# Side-chain requirements at a nanobody interface with a SEC63 domain

A binding site built largely from β-strands poses a mixed chemical problem. Its exposed nonpolar side chains can be covered by a partner of matching shape, but they lie among charged residues and backbone groups that are content in water. A binder must bury the former while replacing whatever hydrogen bonds it takes from the latter. The site considered here belongs to a SEC63 domain-containing protein from Colletotrichum, and the binder is a nanobody (VHH).

The target sequence, which may represent a single domain of the protein, is: MASLVEHGVKTVRRLAEMDFFHIERVLSRNPPFGQKIVRSLAHFPRLVLAVDIPKRDEGPKSGIIVRAILGCSNREAPVWKKTTPWVTMAAETSDGRLVFFWKGKVKSLMPTKDLVFAIEAVKGEKVFVWASCEEIAGTYVTGEVTV

The starting nanobody is: QVQLVESGGGLVQAGGSLRLSCAASGRLSDSYSVGWYRQAPGKQRELVAAIFPGDITFYGDFVKGRFTISRGNAKNTVYLQMNSLSVEDTAVYYCAALDLSTGPKDVGDEENVDYWGQGTQVTVSS

Modelled complex:
Amino acid sequence: MASLVEHGVKTVRRLAEMDFFHIERVLSRNPPFGQKIVRSLAHFPRLVLAVDIPKRDEGPKSGIIVRAILGCSNREAPVWKKTTPWVTMAAETSDGRLVFFWKGKVKSLMPTKDLVFAIEAVKGEKVFVWASCEEIAGTYVTGEVTV
Amino acid sequence: QVQLVESGGGLVQAGGSLRLSCAASGRLSDSYSVGWYRQAPGKQRELVAAIFPGDITFYGDFVKGRFTISRGNAKNTVYLQMNSLSVEDTAVYYCAALDLSTGPKDVGDEENVDYWGQGTQVTVSS
Repeated sequence: MASLVEHGVKTVRRLAEMDFFHIERVLSRNPPFGQKIVRSLAHFPRLVLAVDIPKRDEGPKSGIIVRAILGCSNREAPVWKKTTPWVTMAAETSDGRLVFFWKGKVKSLMPTKDLVFAIEAVKGEKVFVWASCEEIAGTYVTGEVTV
Repeated sequence: QVQLVESGGGLVQAGGSLRLSCAASGRLSDSYSVGWYRQAPGKQRELVAAIFPGDITFYGDFVKGRFTISRGNAKNTVYLQMNSLSVEDTAVYYCAALDLSTGPKDVGDEENVDYWGQGTQVTVSS
């Protein structure tokens, strides 16, 4: 771990993106050590999240539409403890209201899933969106938009 | 119980227009979102457009301003006006209704749909 940090590798996500020969050189380890690390990390979920408000200017309104584009960039659906991991996503307004909650299997996000929902929010508020895999640290992603 | 009945599908030349209608056999409360999905052969069903309580509208990116979703005056009918059609729009189009009275739901998720229509075929020839 210390040697990886010395070479600018500070997160599991960065490590999962390195090729196995580079890992072996950085750690001064012989093949197939790097291949073992890459295979182990292949199932670490790599979530992606983008958030927007597809249409801001309409007539009379009772709310706004938020689109969260949530995905998983892994080549194959992650398997954790012999099952597909669960992902939770939530949206919160800047005044602290929880305005959306979603839970689903990471496989349903591959390659991406558009989550489209209406919320009540005032102009100028921020909507914060965050998602992570349950029981798997380091999978947290965030996005935000201003109403 | 509510039944949704689509109409207005058919064969049209590229560049042409069609107007789809979705009529509800019962009264949908003001808490329902109504939308259109489509499914081309060999592809997954995808959200085309949705109209939410308060008449807020959403369109999938592929629509690119060509389609308009609206409600009829009696609120038992939802329309999809489709303009500038191309062969890539060929699909079965489904009407769907989701009850939002218990809070926000993802309208793109088929598992949230309370009522489905039977589908209407749209075929765009070159």

All structures and all gains or losses in binding described here come from computation, and none has been checked by experiment. Residues are numbered sequentially along each chain, not by an antibody convention.

In the starting model, CDR2 supplies much of the nonpolar contact. Binder F52 rests against target I65, F117 and A118, binder I56 against target G63 and I65, and binder F58 against target P54, I65 and V116. Binder T57 hydrogen-bonds to target K55, and framework residue D61 forms a salt bridge with target R67. In CDR3, P104 meets target F100, while D106 pairs with target K113 and lies against target L115. Both D106 and the backbone of binder V107 hydrogen-bond to the backbone of target V116.

Each mutant is made from the incumbent, the best design up to that point, and is compared with it.

## CDR2 and the patch around target P54, I65 and V116

The CDR2 mutant F58Y is superior to the starting design by the score. Tyrosine covers target P54, I65 and V116 just as phenylalanine does, so the aromatic packing is preserved, while elsewhere binder P104 loses its close contact with target F100. The added hydroxyl makes the ring's tip more compatible with water, but it has no identified partner on the target, and the contacts do not explain the gain. F58Y is carried forward.

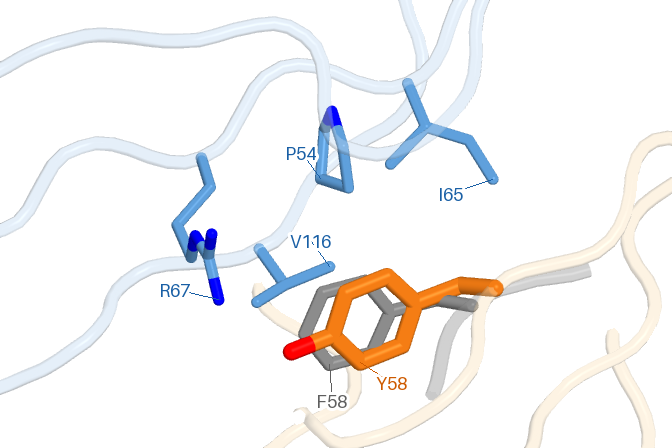
The F58Y change, with the old side chain in gray, the new one in orange, and target P54, I65, R67 and V116 in blue. Here and below, any dashes link polar atoms that lie close in one sampled model; the description keeps to bonds found in a majority of the models.

At the same position, Y58R is predicted to be severely damaging. Where tyrosine lies across target P54, I65 and V116, no contacts can be assigned to arginine, because the mutant has no reliable bound arrangement. A flexible, charged side chain is probably a poor cover for these hydrocarbon surfaces, and the positive charge of nearby target R67 may add repulsion. The incumbent keeps Y58.

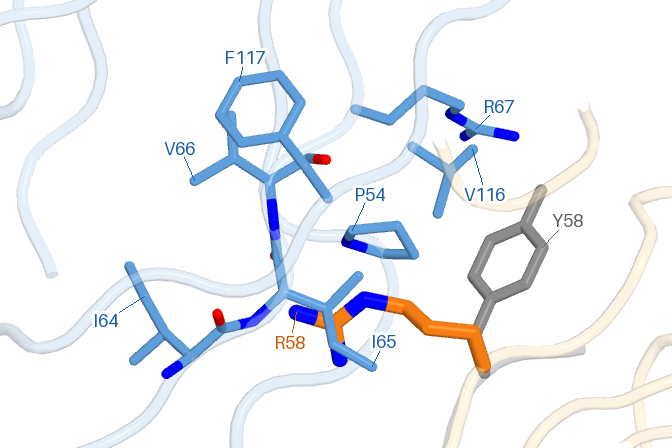
Y58R superimposed on the earlier design's pose, with target residues including P54, I65, R67 and V116.

The mutant Y58N is computed to be strongly unfavorable. It too cannot be placed on the target with confidence. Asparagine is neutral, so charge cannot be the only way to disturb this position. Its short, polar side chain lacks the broad nonpolar face that tyrosine presents to the patch, and loss of that face is a plausible cause common to both mutants. Y58 again stays.

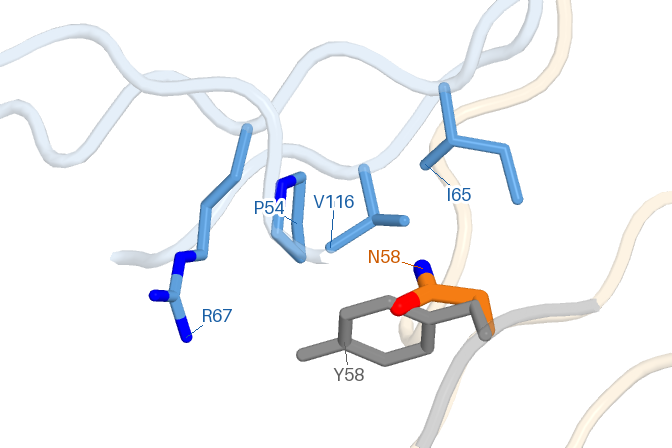
Y58N superimposed on the earlier design's pose, beside target P54, I65, R67 and V116.

## CDR3 along the target strands

In CDR3, P104Y is predicted to be very harmful. The incumbent's proline only grazes target V99, F100 and A118, yet replacing it leaves the whole binding orientation uncertain. Light contact therefore need not mean that there is room for a larger residue. Tyrosine may crowd the target surface, or the loop may depend on the backbone restriction that proline imposes, and this mutant does not separate the two explanations. P104 is retained.

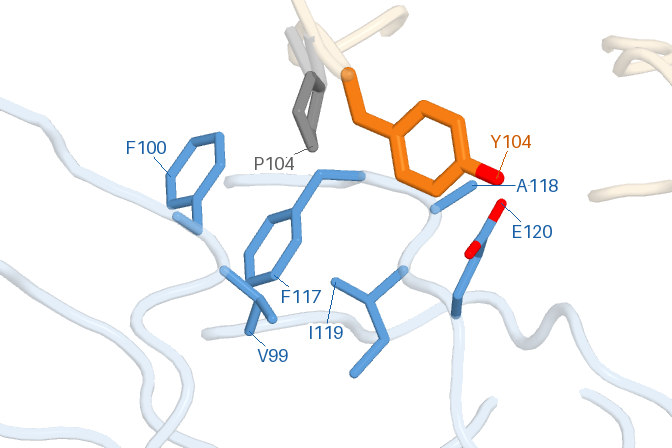
P104Y superimposed on the earlier design's pose, with target residues including V99, F100, F117 and A118.

Two residues along the loop, D106N is predicted to be advantageous. Asparagine keeps the aspartate's contact with target L115 and its hydrogen bond to the backbone of target V116, but gives up the salt bridge to target K113. That lysine now pairs with binder D109, which also gains a hydrogen bond to target W102. A reasonable inference is that a neutral amide suffices beside the strand, and that the negative charge serves better at position 109, where it engages both the lysine and the tryptophan. D106N joins F58Y in the incumbent.

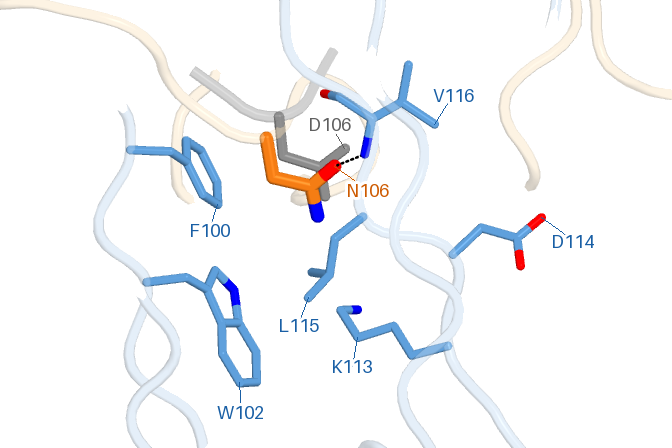
D106N shown with target F100, W102, K113, D114, L115 and V116.

## CDR2 near target I65 and A118

The CDR2 mutant F52Y is far inferior by the score. Phenylalanine sits against target I65 and A118 in the incumbent, whereas the tyrosine mutant yields no dependable model of the complex. The hydroxyl may lengthen the ring awkwardly or bring a polar group into nonpolar surroundings. The same substitution that is favored at binder position 58 is thus rejected at position 52.

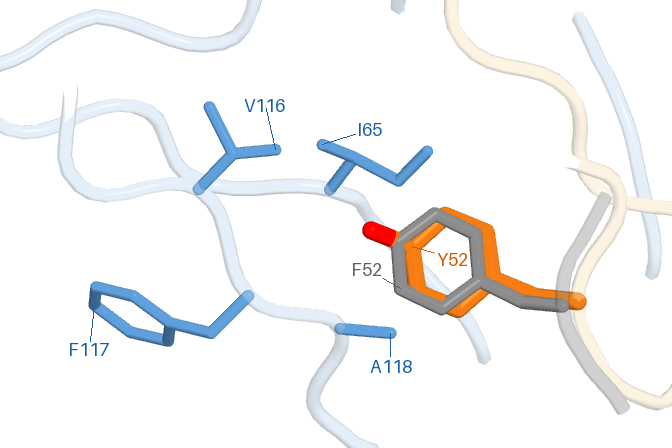
F52Y shown with target I65, V116, F117 and A118.

The aliphatic substitution F52I is computed to be highly unfavorable. The ring's contacts with target I65 and A118 have no identifiable counterpart, since the mutant's placement is again uncertain. Isoleucine is thoroughly nonpolar, which suggests that hydrophobicity alone is insufficient here. It branches close to the backbone and probably cannot match the reach or flat shape of phenylalanine. The incumbent is unchanged.

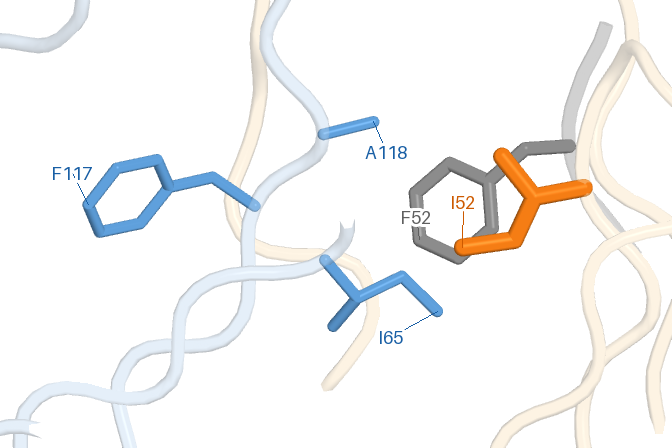
F52I shown with target I65, F117 and A118.

With the isomeric side chain, F52L is predicted to be harmful, though less so than F52I. Leucine still touches target I65 but no longer reaches target A118. CDR3 also changes: binder N106 gains a hydrogen bond to the backbone of target D114, while binder D109 loses its bond to target W102. Leucine appears to be only a partial stand-in for the ring, although the cost cannot be divided between the local and distant effects. F52 is kept.

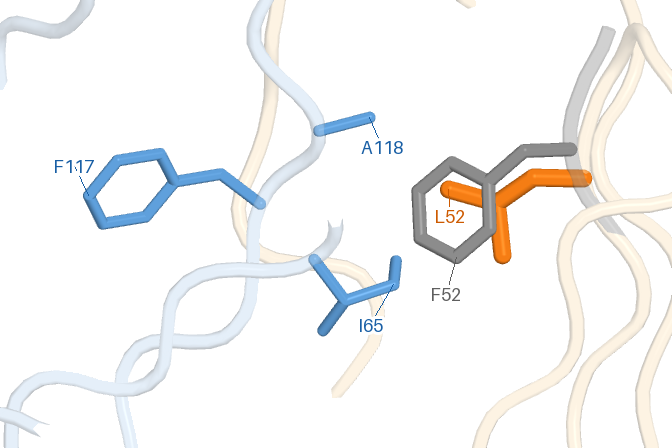
F52L shown with target I65, F117 and A118.

Nearby in CDR2, G54V is inferior to the incumbent by the score. Neither glycine nor valine makes a persistent contact with the target in this comparison, so the contacts offer no explanation. Glycine can adopt backbone angles that are especially difficult for a β-branched residue, and valine may strain the loop that carries binder F52 and I56. The change is not adopted.

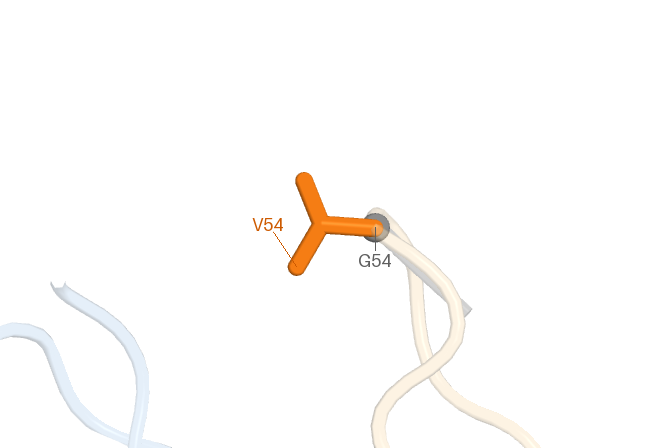
G54V in the binder, with no target residue near enough to be drawn.

## The flanks of the site at target W102 and I64

The CDR3 mutant D109M is predicted to be severely damaging. The incumbent's aspartate accepts a hydrogen bond from target W102 and forms a salt bridge with target K113, but with methionine there is no trustworthy bound structure to inspect. A thioether carries no charge and is a weak hydrogen-bond acceptor. The result suggests that the polar contacts that appeared with D106N matter to the complex, and D109 remains.

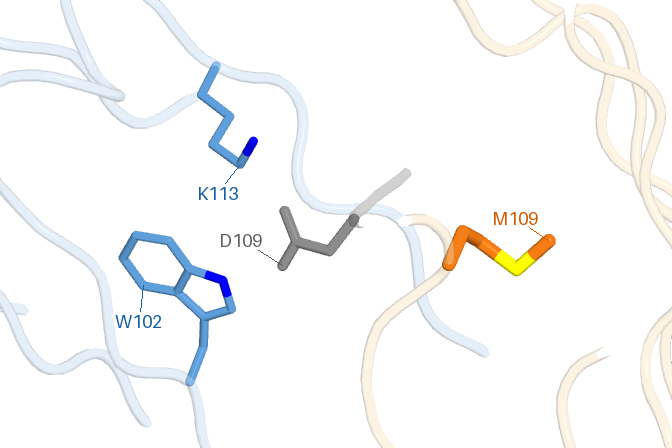
D109M superimposed on the earlier design's pose, beside target W102 and K113.

In CDR2, I56L is predicted to be helpful. Leucine retains the isoleucine's contacts with target G63 and I65 and extends to target I64, while binder F52 regains contact with target F117. Because the two side chains have the same composition, the gain probably comes from shape. Moving the branch one carbon away from the backbone may let the residue settle more closely along the target strand. The incumbent now carries I56L/F58Y/D106N.

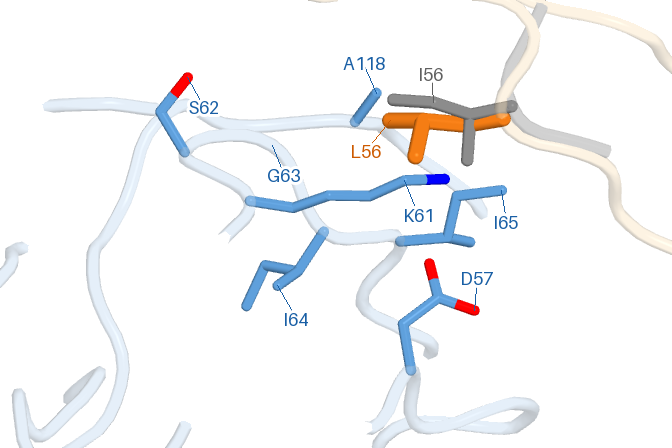
I56L shown with target residues including K61, G63, I64 and I65.

## CDR1 and CDR3 positions bordering the contact surface

The CDR1 change S33V is predicted to be harmless, ranking about level with the incumbent. Neither serine nor valine engages the target consistently, so the added nonpolar surface has no evident partner. Binder F52 loses its contact with target F117 without an appreciable net penalty, which suggests that this particular contact is dispensable. As the mutant offers no advantage, S33 is kept.

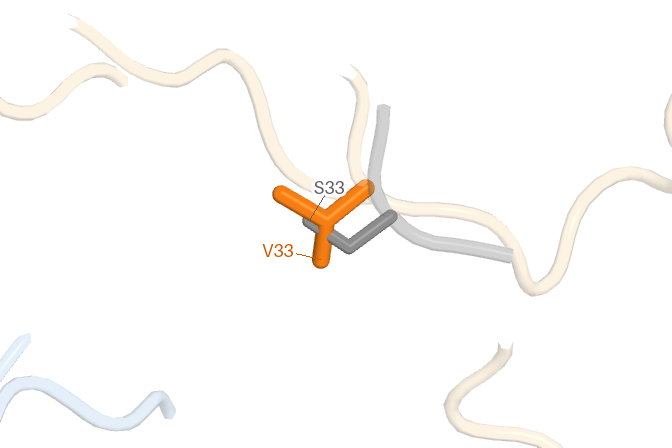
S33V in the binder, with no target residue near enough to be drawn.

The CDR3 change G108T is computed to be favorable. Glycine has no lasting contact with the target, whereas threonine hydrogen-bonds to the backbone of target D114 and rests against target V116. Threonine is well equipped for an exposed strand, having a hydroxyl for backbone groups and a methyl for adjacent nonpolar side chains. It probably extends the attachment already made by binder N106 and V107. G108T is carried forward.

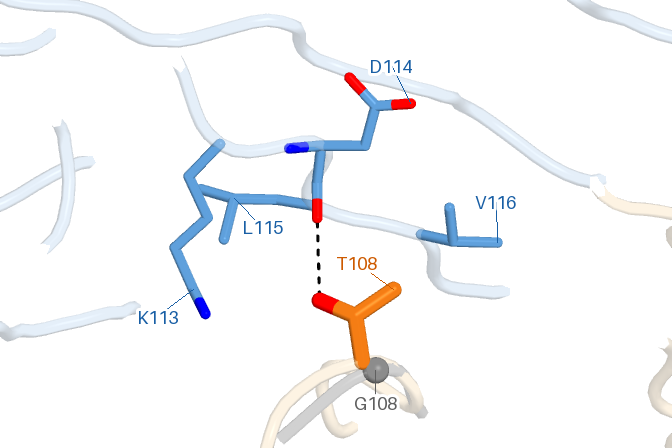
G108T shown with target K113, D114, L115 and V116.

## The polar and nonpolar contacts of CDR3 and CDR2

Next to that threonine, D109Y is far inferior by the score. Tyrosine lies against target K113 and L115, but the aspartate's salt bridge to K113 and hydrogen bond to target W102 are both gone. The new packing evidently does not compensate. Taken with D109M, this suggests that the position needs a compact, negatively charged acceptor more than it needs bulk. D109 is retained.

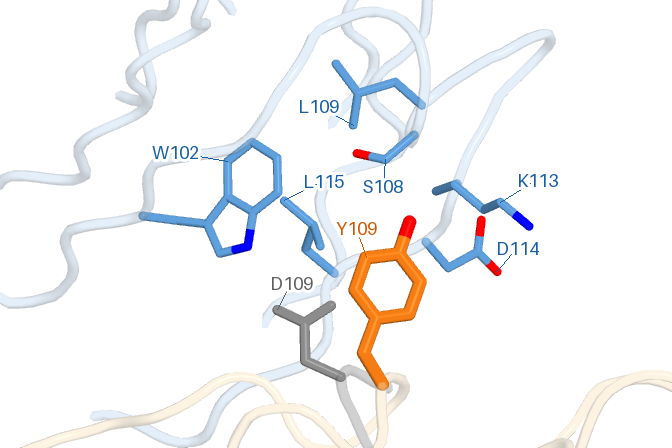
D109Y shown with target residues including W102, K113, D114 and L115.

In CDR2, Y58V is computed to be unfavorable. Valine touches target P54, I65 and V116, as tyrosine does, so the identity of the partners does not account for the loss. The smaller side chain presumably covers them less completely. The penalty is milder than those of arginine and asparagine on an earlier incumbent, consistent with a patch that accepts nonpolar surface and prefers a broad ring. Y58 stays.

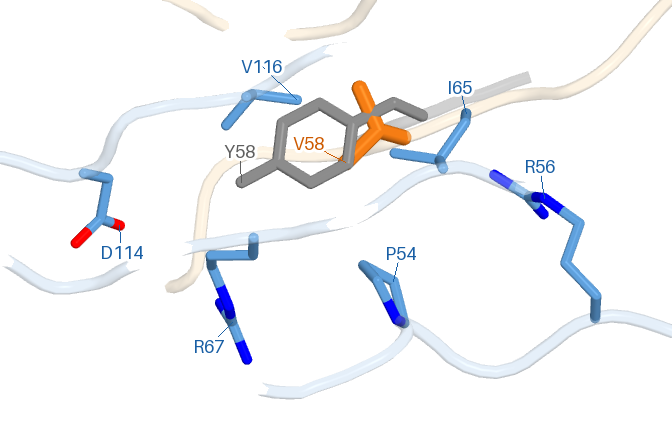
Y58V shown with target residues including P54, I65, R67 and V116.

F52Y, now made on the incumbent containing I56L and G108T, is predicted to be harmful, though less severely than before. This time the complex can be modelled, and tyrosine meets target I65 and A118 just as phenylalanine does. Its hydroxyl gains no hydrogen bond to the target, in keeping with an uncompensated polar group at a nonpolar contact. The intervening changes may help the complex withstand the substitution, but neither can be singled out. F52 is again kept.

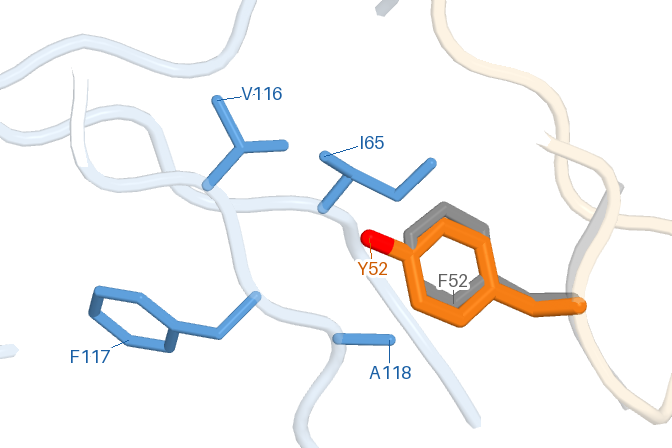
F52Y in the I56L/F58Y/D106N/G108T background, with target I65, V116, F117 and A118.

## The periphery of CDR3 and CDR2

Toward the end of the binder's CDR3, V113Y is predicted to be tolerated, with no clear difference from the incumbent. Neither valine nor tyrosine holds a stable contact with the target. An aromatic ring presumably adds little where it has no target surface to cover, and the change is not adopted.

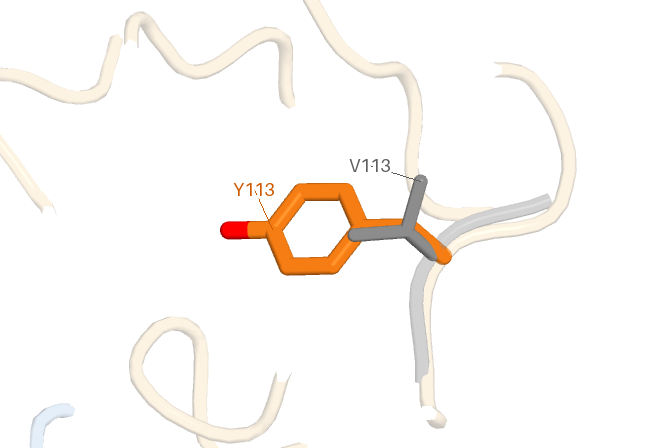
V113Y in the binder, with no target residue near enough to be drawn.

The CDR2 mutant G54R is roughly equivalent to the incumbent by the score. In this background the glycine backbone hydrogen-bonds to target K61, and arginine exchanges that bond for a salt bridge with target E120. The gain and loss may simply offset each other. Arginine is not β-branched, which could explain why it is accommodated better than valine, although the two are tested on different incumbents. G54 is retained.

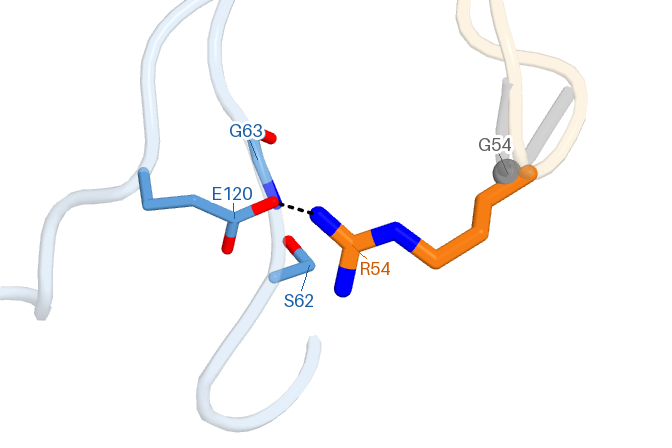
G54R shown with target S62, G63 and E120.

## The assembled interface

The best design of the series is I56L/F58Y/D106N/G108T. It is far superior to the starting nanobody by the score, and its interface is predicted with confidence.

Its sequence is: QVQLVESGGGLVQAGGSLRLSCAASGRLSDSYSVGWYRQAPGKQRELVAAIFPGDLTYYGDFVKGRFTISRGNAKNTVYLQMNSLSVEDTAVYYCAALDLSTGPKNVTDEENVDYWGQGTQVTVSS

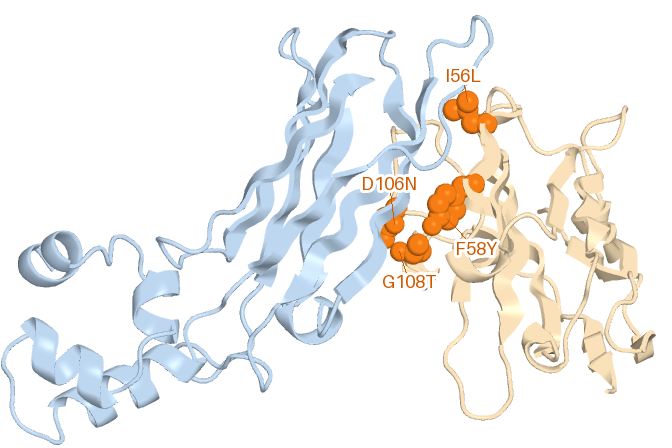
The whole final complex, with the target in pale blue, the binder in pale orange, and the side chains changed by I56L/F58Y/D106N/G108T as orange spheres.

The predictions favor a binder that combines shaped nonpolar packing around target I65 with polar recognition of the strand running from target K113 to V116. In CDR2, they favor phenylalanine at position 52 against target I65 and A118, leucine at 56 along target K61 and G63 to I65, and tyrosine at 58 over target P54, I65 and V116. Glycine at binder position 54 is sufficient, and arginine is tolerated there.

In CDR3, the preferred residues are proline at 104 beside target F100, a neutral amide at 106 and threonine at 108 to bond with the target backbone, and aspartate at 109 to engage target W102 and K113. The backbone pairing of binder V107 with target V116 and the salt bridge from binder D61 to target R67 appear in both the starting and final models, though no mutant tests their importance.

The predictions argue against a hydroxylated ring or a branched aliphatic residue at binder position 52, valine at 54, the loss of the ring at 58, especially to a polar or positively charged residue, tyrosine at 104, and bulky uncharged replacements at 109. Enlarging binder positions 33 and 113, which do not steadily touch the target, brings no predicted benefit.